Q: Which surface of SoxY, the thiosulfate oxidation carrier protein from Methylocaldum, does this nanobody cover?

Target: MAQSRRMFVRMLAMLPALVALWAPKFGKAVPRSRQRTEDSFGALLAETLAGASWIETDRIVLDVPDLAENGAIVPISVESRLPNTSRLLIFVEKNPKPLAARIHFPPGTDGFVSLRLKMNETSPILVIAESEGQFFGTQRIVRVMIGGCG

Starting nanobody: EVQLQASGGGFVQPGGSLRLSCAASGYTLSNYAVGWFRQAPGKEREFVSAIGAGSSGRTYYADSVKGRFTISRDNSKNTVYLQMNSLRAEDTATYYCAPVIIFGGRVFVLGYDYWGQGTQVTVSS

Predicted complex (target, then binder):
Amino acid sequence: MAQSRRMFVRMLAMLPALVALWAPKFGKAVPRSRQRTEDSFGALLAETLAGASWIETDRIVLDVPDLAENGAIVPISVESRLPNTSRLLIFVEKNPKPLAARIHFPPGTDGFVSLRLKMNETSPILVIAESEGQFFGTQRIVRVMIGGCG
Amino acid sequence: EVQLQASGGGFVQPGGSLRLSCAASGYTLSNYAVGWFRQAPGKEREFVSAIGAGSSGRTYYADSVKGRFTISRDNSKNTVYLQMNSLRAEDTATYYCAPVIIFGGRVFVLGYDYWGQGTQVTVSS
């Protein structure tokens, strides 16, 4: 059962039979637990950010319509006003492949991108900028007209 | 991979208080959202509370602890705290902290395969 290679130790010892069996059943080597859900977006965020989270900021200017009449070509512009922005990541949570863009910036360049996204349905858009080894983020809900997406 | 260590557990009577600490060595904890979880013997691990990254991260609580527990962080000490007040017997558990992703009101524990030893909280008369 509790298989693992890890955590927990034992203190024990007491009973001869327990010692023989032991060890693994009384310690805290809990099975590796992961709060994996059927919500794959959280797993994607965790994998993409290598475990880090982001700091909410108003220093990322996200220009996107409140309502997209054609979800197949949603215009979006992103400007990072954070120092030394090295990457921008753009997620559309409800898309089948939520990581919609990953942009790398050479040192010394402005952190700006303008592009078009496909959005299958109304969804939050999460934009994350990497600045000097830290992640910052902002998000916006973009509504998509029903029947406008083919 | 960030490894967090919970501490500060102990024995306390019902109605009492404890403050747990969650610390990391070698990492800047303010870059991480942190969650507290607990597991009583024979039960599944359950969510207790979480706090977002940064100095003003939003806080979240399980319904069973709202109004009694307060999560906070002190970035100058690179530590996240869980202040537990009005403790009850059902709060008895091993408590763990872990880095999390918080989005859309959901708390997601990143492929965190090893939770460490945790810290035992026992509430008993």

A: Mainly the target's helix around Phe41 to Ala46, the loop from Gly51 to Trp54, and a neighboring patch with Glu93, Pro124 and Gln139. The binder's CDR3 supplies most contacts, while CDR1 meets the loop. Numbering is sequential along each chain, not an antibody scheme. All structures and binding effects here are computed, not measured.

Q: The first step pairs Ala33→Ser in CDR1 with Gly54→Leu in CDR2, where the old residues graze target Ser53 and Ile55, respectively. How does the interaction change?

A: It is predicted to be greatly diminished, with no reliable pose. Leucine may crowd the target's loop, but the two effects cannot be separated. The starting design remains the running best.

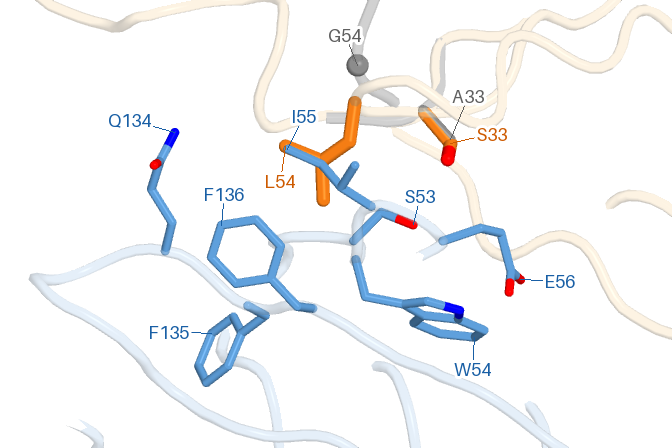
Ala33→Ser and Gly54→Leu near target Ser53, Trp54 and Ile55, with old side chains gray, new ones orange and target residues blue. The close-ups each come from a single predicted structure, whose polar contacts are dashed; the text counts only contacts that most of the models share.

Q: In CDR3, Ile102 brushes target Trp54 and Val109 has no lasting contact. True or false: Ile102→Trp with Val109→Phe makes a weaker binder.

A: True, it is predicted to be much weaker, with no dependable pose. Two added aromatics may disturb the loop's shape, though either could be responsible.

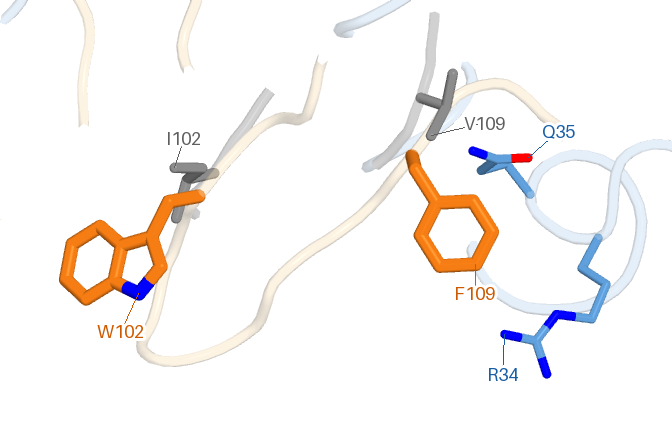
Ile102→Trp and Val109→Phe, with target Arg34 and Gln35.

Q: Phe103 in CDR3 lies against target Phe41, Trp54, Glu93, Pro124, Leu126 and Gln139. Is Phe103→Trp worth synthesizing for tighter binding?

A: Likely yes: predicted binding improves, making this the running best. Tryptophan keeps those neighbors, adds Leu45 and hydrogen-bonds to Glu93, although binder Arg106 loses its salt bridge to Glu93 as the pose shifts. The larger ring with its NH donor plausibly suits a greasy pocket with an acidic rim.

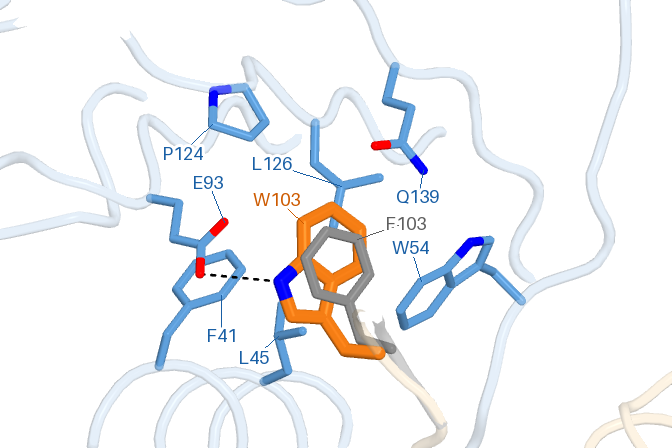
Phe103→Trp among target Phe41, Leu45, Trp54 and Glu93.

Q: Ala53 in CDR2 lightly touches target Ser53, Trp54 and Ile55, while Tyr112 in CDR3 has no steady partner. What do you predict for Ala53→Ser with Tyr112→Met?

A: Probably far weaker engagement. No trustworthy pose emerges, and such sparse contacts don't explain why.

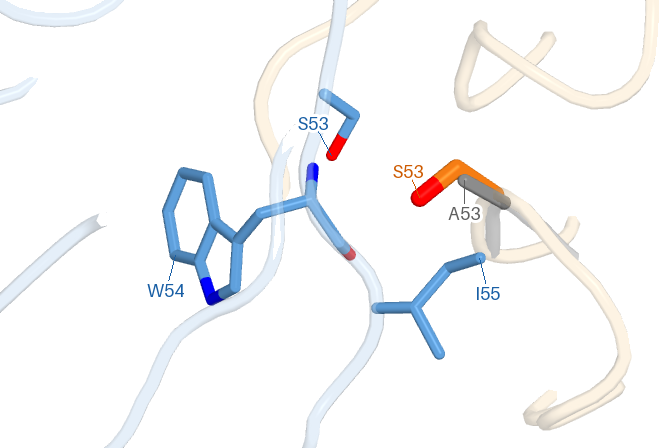
Ala53→Ser beside target Ser53, Trp54 and Ile55.

Q: Does Tyr112→Asp alone, at that same unengaged position, strengthen or weaken the complex?

A: Neither, by prediction. The pose moves, but aspartate finds no steady partner either, so the ring seems dispensable. The running best keeps tyrosine.

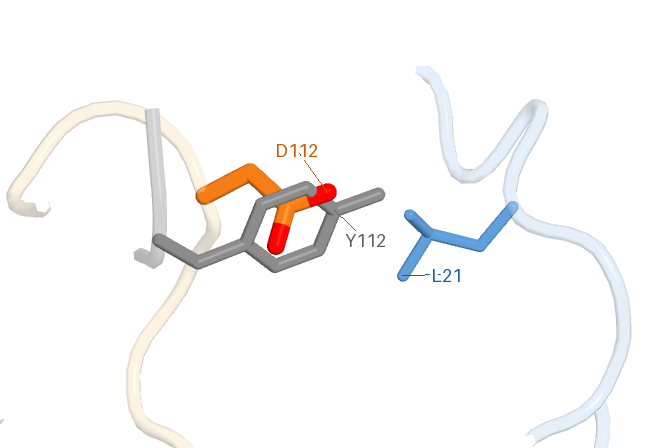
Tyr112→Asp, with target Leu21.

Q: In CDR3, Phe108 now rests on target Asp39 and Gly42, and Val109 on Trp22. How do Phe108→Pro and Val109→Ala together alter the interaction?

A: The modelled interaction is sharply diminished, leaving no credible pose. Both mutations remove hydrophobic surface, and proline also constrains the backbone; any of this could contribute.

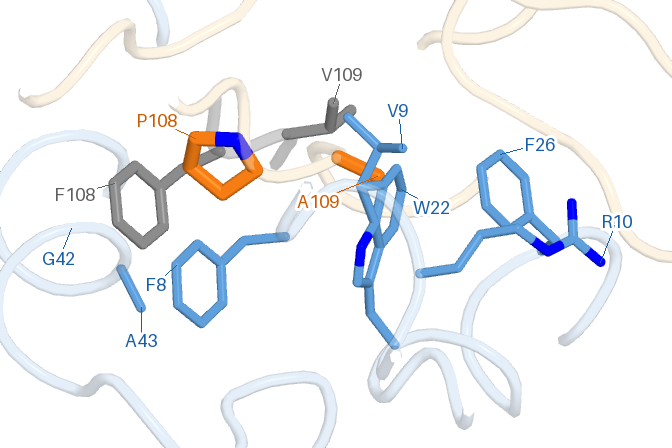
Phe108→Pro and Val109→Ala, with target Trp22, Gly42 and Ala43.

Q: Val107 in CDR3 has no regular contact, and Val109 leans on target Trp22. True or false: Val107→Leu with Val109→Tyr weakens binding.

A: False; predicted binding barely shifts, and neither is kept. In an adjusted pose, Leu107 skims target Phe8, Val9 and Arg10, while Tyr109 meets Phe8. Trading one peripheral contact for another apparently gains little.

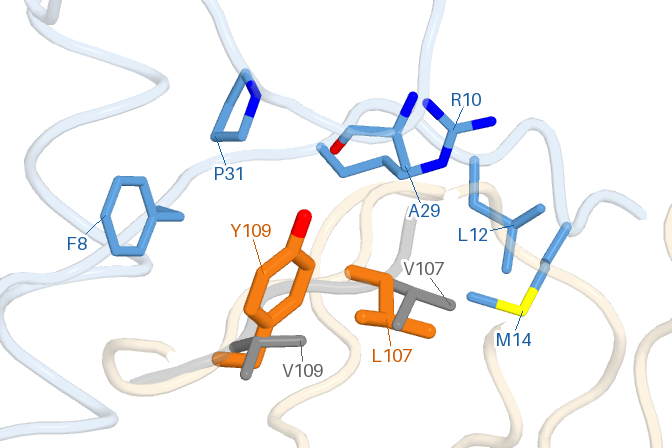
Val107→Leu and Val109→Tyr near target Phe8 and Arg10.

Q: Tyr32 in CDR1 covers target Gly51 and Ala52. Is Tyr32→Thr worth making?

A: No, it is predicted to bind far worse, and no convincing pose remains. A broad ring can lie flat over such small residues, whereas threonine is probably too short.

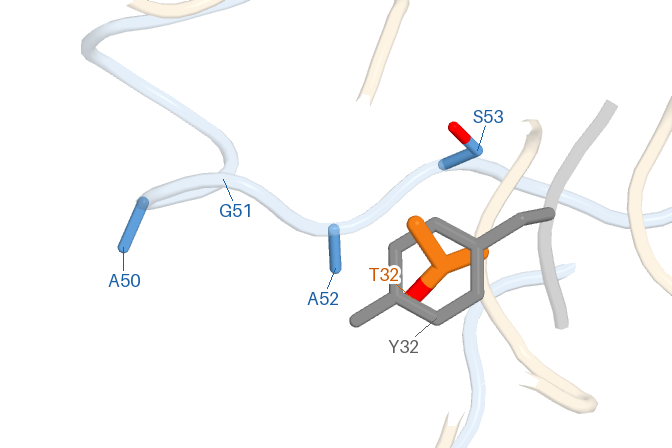
Tyr32→Thr beside target Gly51, Ala52 and Ser53.

Q: Val100 in CDR3 only just reaches target Gly51 and Ser53. What follows from Val100→Thr?

A: Probably weaker engagement. The pose shifts, yet threonine makes the same faint contacts, so these don't explain the loss. Its hydroxyl may be unwelcome within the binder's own packing.

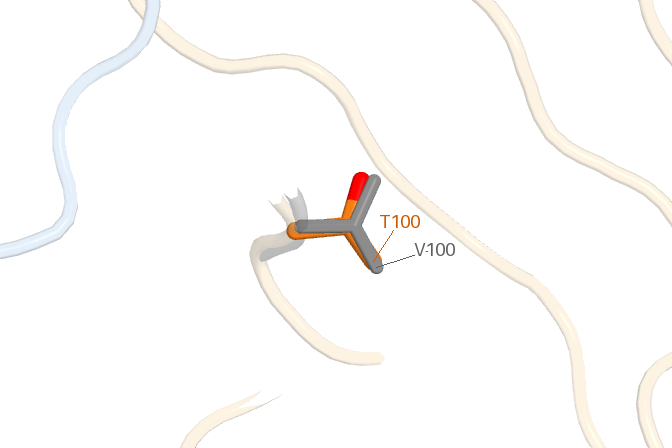
Val100→Thr, with no target residue close enough to be drawn.

Q: Gly104 in CDR3 makes no consistent contact. Does Gly104→Phe strengthen or weaken the complex?

A: It strengthens the predicted complex and becomes the running best. The binder takes a different pose, with Phe104 against target Pro124, Gln139, Arg140 and Ile141. The ring likely covers nonpolar surface on these strands that glycine cannot reach.

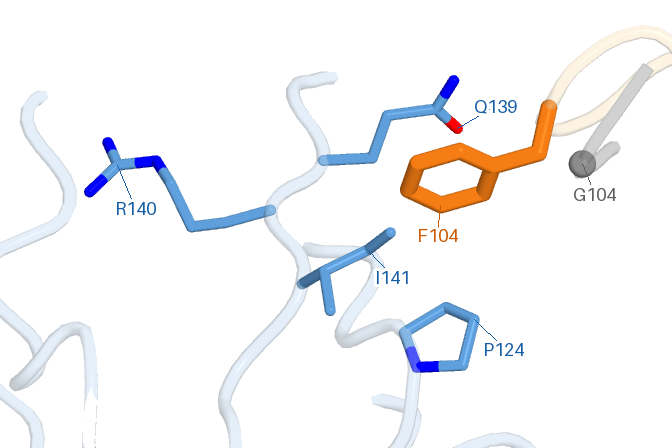
Gly104→Phe against target Pro124, Gln139, Arg140 and Ile141.

Q: Phe108 now spans target Asp39, Gly42, Ala43 and Ala46. What does Phe108→Arg do to the interaction?

A: It is predicted to be greatly diminished. Arginine retains only Gly42 and Ala43 and forms no salt bridge with Asp39, though binder Phe104 gains a backbone hydrogen bond to target Gln139 in the shifted pose. This glycine- and alanine-rich helix face seems to prefer a flat hydrophobe to a flexible charge.

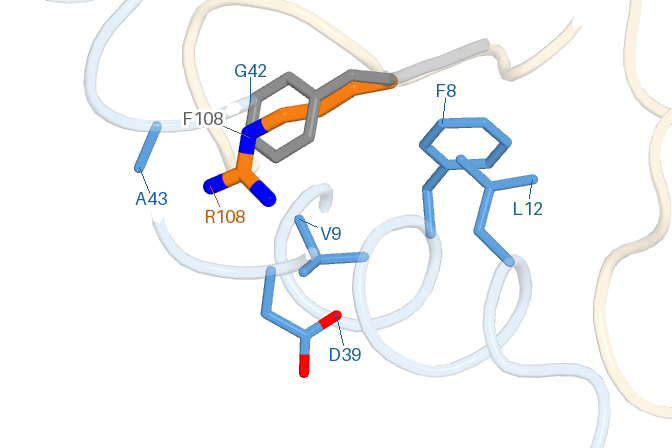
Phe108→Arg near target Asp39, Gly42 and Ala43.

Q: Ile101 in CDR3 nestles against target Leu45, Ala46 and Trp54. True or false: Ile101→Leu makes a weaker binder.

A: False; computed binding hardly moves, and isoleucine stays. Leucine holds the same partners and adds Ser53. With the pose adjusted, binder Ala33 gains a backbone hydrogen bond to target Ser53, while binder Tyr32 loses target Gly51. A similarly sized aliphatic residue appears to fit equally well.

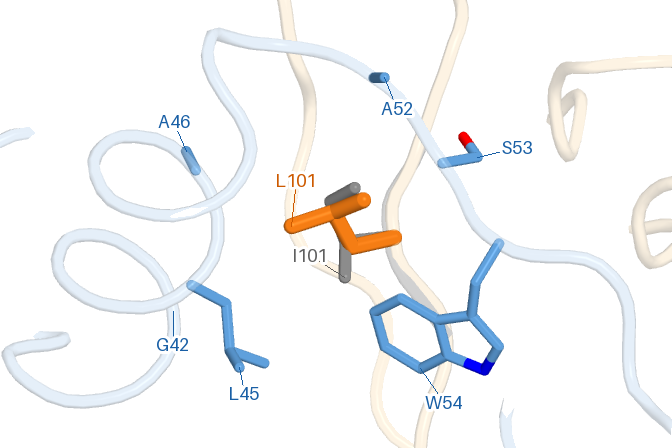
Ile101→Leu among target Leu45, Ala46, Ser53 and Trp54.

Q: Gly111 in CDR3 has no stable target contact. Is Gly111→Gln worth synthesizing?

A: Probably not; predicted binding looks unchanged. The pose shifts, but glutamine finds no lasting partner, which presumably explains why it adds nothing.

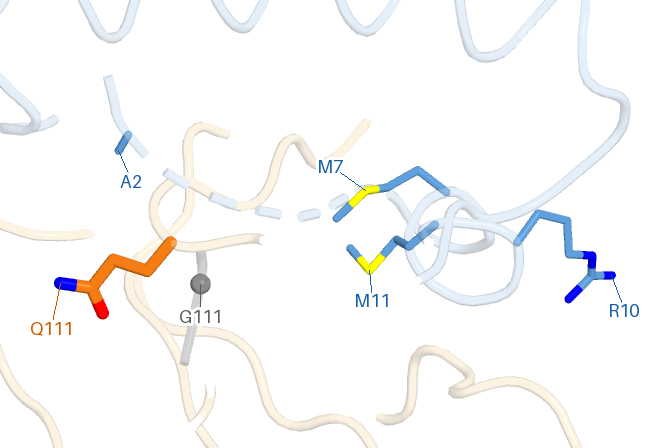
Gly111→Gln, with target Met7, Arg10 and Met11.

Q: Gly52 in CDR2 has no steady contact, and Leu110 in CDR3 sits on target Gly51. What do you expect from Gly52→Thr with Leu110→Val?

A: Probably stronger engagement, and both enter the running best. The pose shifts and Val110 settles on target Ala46, while Thr52 still has no regular partner. Valine may fit the helix more snugly, or threonine may steady CDR2; this step cannot assign the credit.

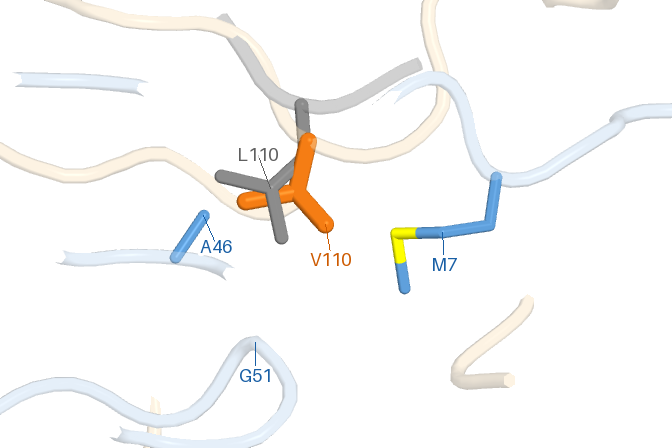
Leu110→Val, with target Met7, Ala46 and Gly51.

Q: Tyr32 still lies over target Gly51 and Ala52. Does Tyr32→Val strengthen or weaken the complex?

A: It weakens it, in the prediction. Valine merely grazes target Ser53, and binder Ala53 loses its packing on that residue as the pose moves. Together with the threonine result, this suggests that short branched side chains, polar or not, cannot replace the ring.

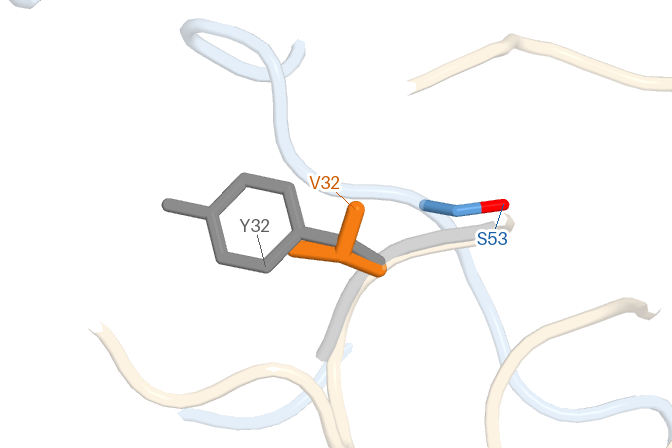
Tyr32→Val near target Ser53.

Q: Tyr112 now brushes target Phe8. How does Tyr112→Asp alter the interaction in this running best?

A: It leaves the predicted interaction essentially unaltered and is not kept. In a shifted pose, aspartate skims target Arg32, apparently exchanging one marginal contact for another.

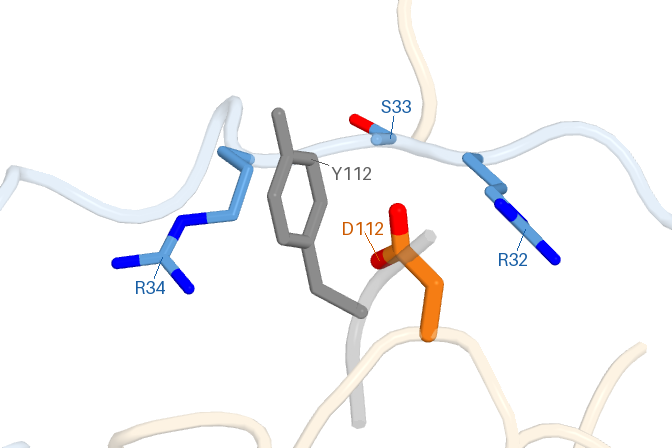
Tyr112→Asp near target Arg32, Ser33 and Arg34.

Q: Trp103 contacts target Phe41, Gly42, Leu45 and Trp54 and hydrogen-bonds to Glu93, while Tyr112 brushes Phe8. True or false: Trp103→Phe with Tyr112→Asp weakens binding.

A: False; modelled binding is about the same, so the running best stands. Phe103 keeps the packing but loses the hydrogen bond. Asp112 lies against target Arg32, with a backbone hydrogen bond, and forms a salt bridge with Arg36. As the pose shifts, binder Phe104 trades target Ile141 for Phe41 and Glu93, and binder Phe47 meets target Phe26. These gains may offset the loss, or tryptophan may matter less with Phe104 beside it.

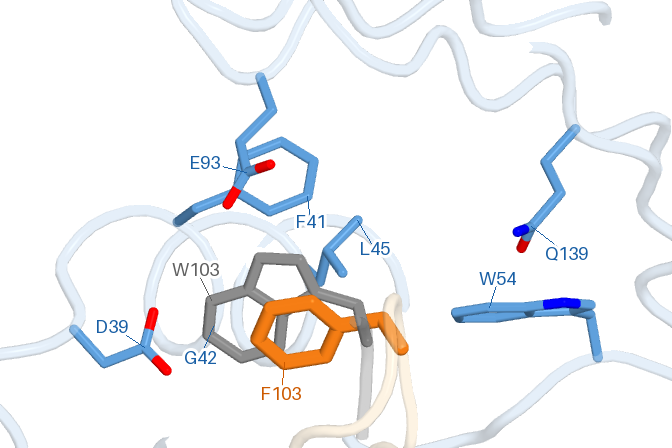
Trp103→Phe among target Phe41, Leu45, Trp54 and Glu93.

Q: Ile101 still sits against target Leu45, Ala46 and Trp54. Is Ile101→Tyr worth making?

A: No, predicted binding is far worse. Tyrosine adds target Ala52 and Ser53, even hydrogen-bonding to the Ala52 backbone. But the pose shifts, and binder Ala53, Trp103 and Phe108 lose their packing on target Ser53, Trp54 and Ala46, respectively. Where leucine fits, the larger ring seems to pry its neighbors away.

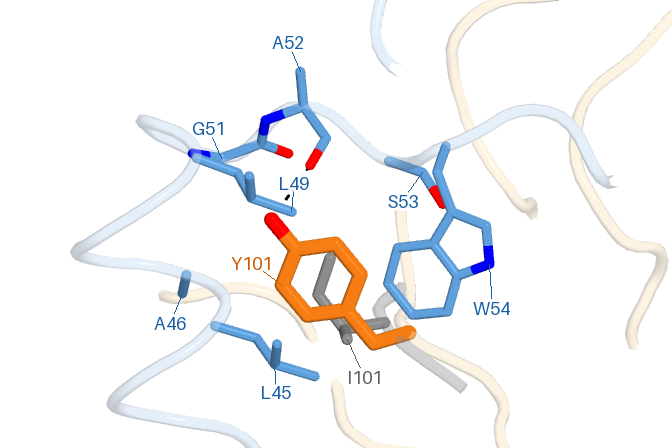
Ile101→Tyr among target Leu45, Ala46, Ala52 and Trp54.

Q: Which design is best overall?

A: The one carrying Gly52→Thr, Phe103→Trp, Gly104→Phe and Leu110→Val. It is predicted to bind far better than the start, with a confidently modelled interface.

Its sequence: EVQLQASGGGFVQPGGSLRLSCAASGYTLSNYAVGWFRQAPGKEREFVSAITAGSSGRTYYADSVKGRFTISRDNSKNTVYLQMNSLRAEDTATYYCAPVIIWFGRVFVVGYDYWGQGTQVTVSS

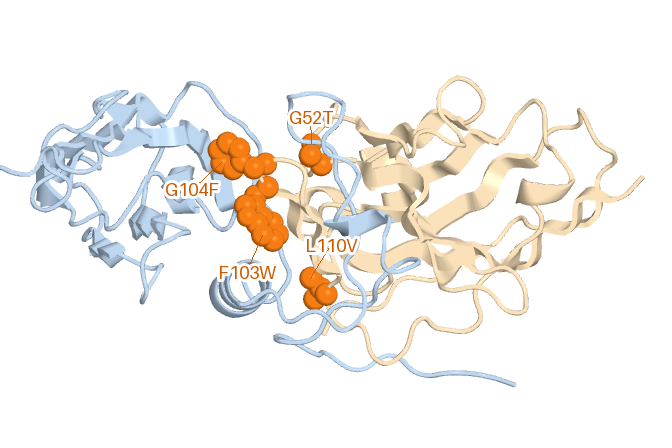
The whole final complex, with the target pale blue, the binder pale orange and side chains that differ from the start as orange spheres.

Q: What does this target want from a binder?

A: The predictions favor a hydrophobic CDR3 with each side chain sized to its site. Position 101 wants a medium aliphatic residue against target Leu45, Ala46 and Trp54. Position 103 wants an aromatic beside target Phe41 and Trp54, with tryptophan also able to hydrogen-bond to Glu93. Phenylalanine suits 104, over target Pro124, Gln139 and Ile141, and 108, over the helix at Gly42, Ala43 and Ala46. Val110 joins that helix contact, though its benefit is inseparable from that of Thr52. In CDR1, position 32 favors tyrosine's ring over target Gly51 and Ala52.

Polar contacts border this core in the final model: binder Asn31 hydrogen-bonds to target Ser53 and Gln134, and binder Arg58 and Arg106 form salt bridges with target Glu56 and Glu93, although Arg106 also lies near the like-charged Lys94. None of these binder positions is tested by mutation.

The predictions argue against short side chains at 32, threonine at 100, a bulky ring at 101 and arginine at 108, and show little to gain at 111 or 112. An added contact is expected to help mainly when the surrounding core stays seated.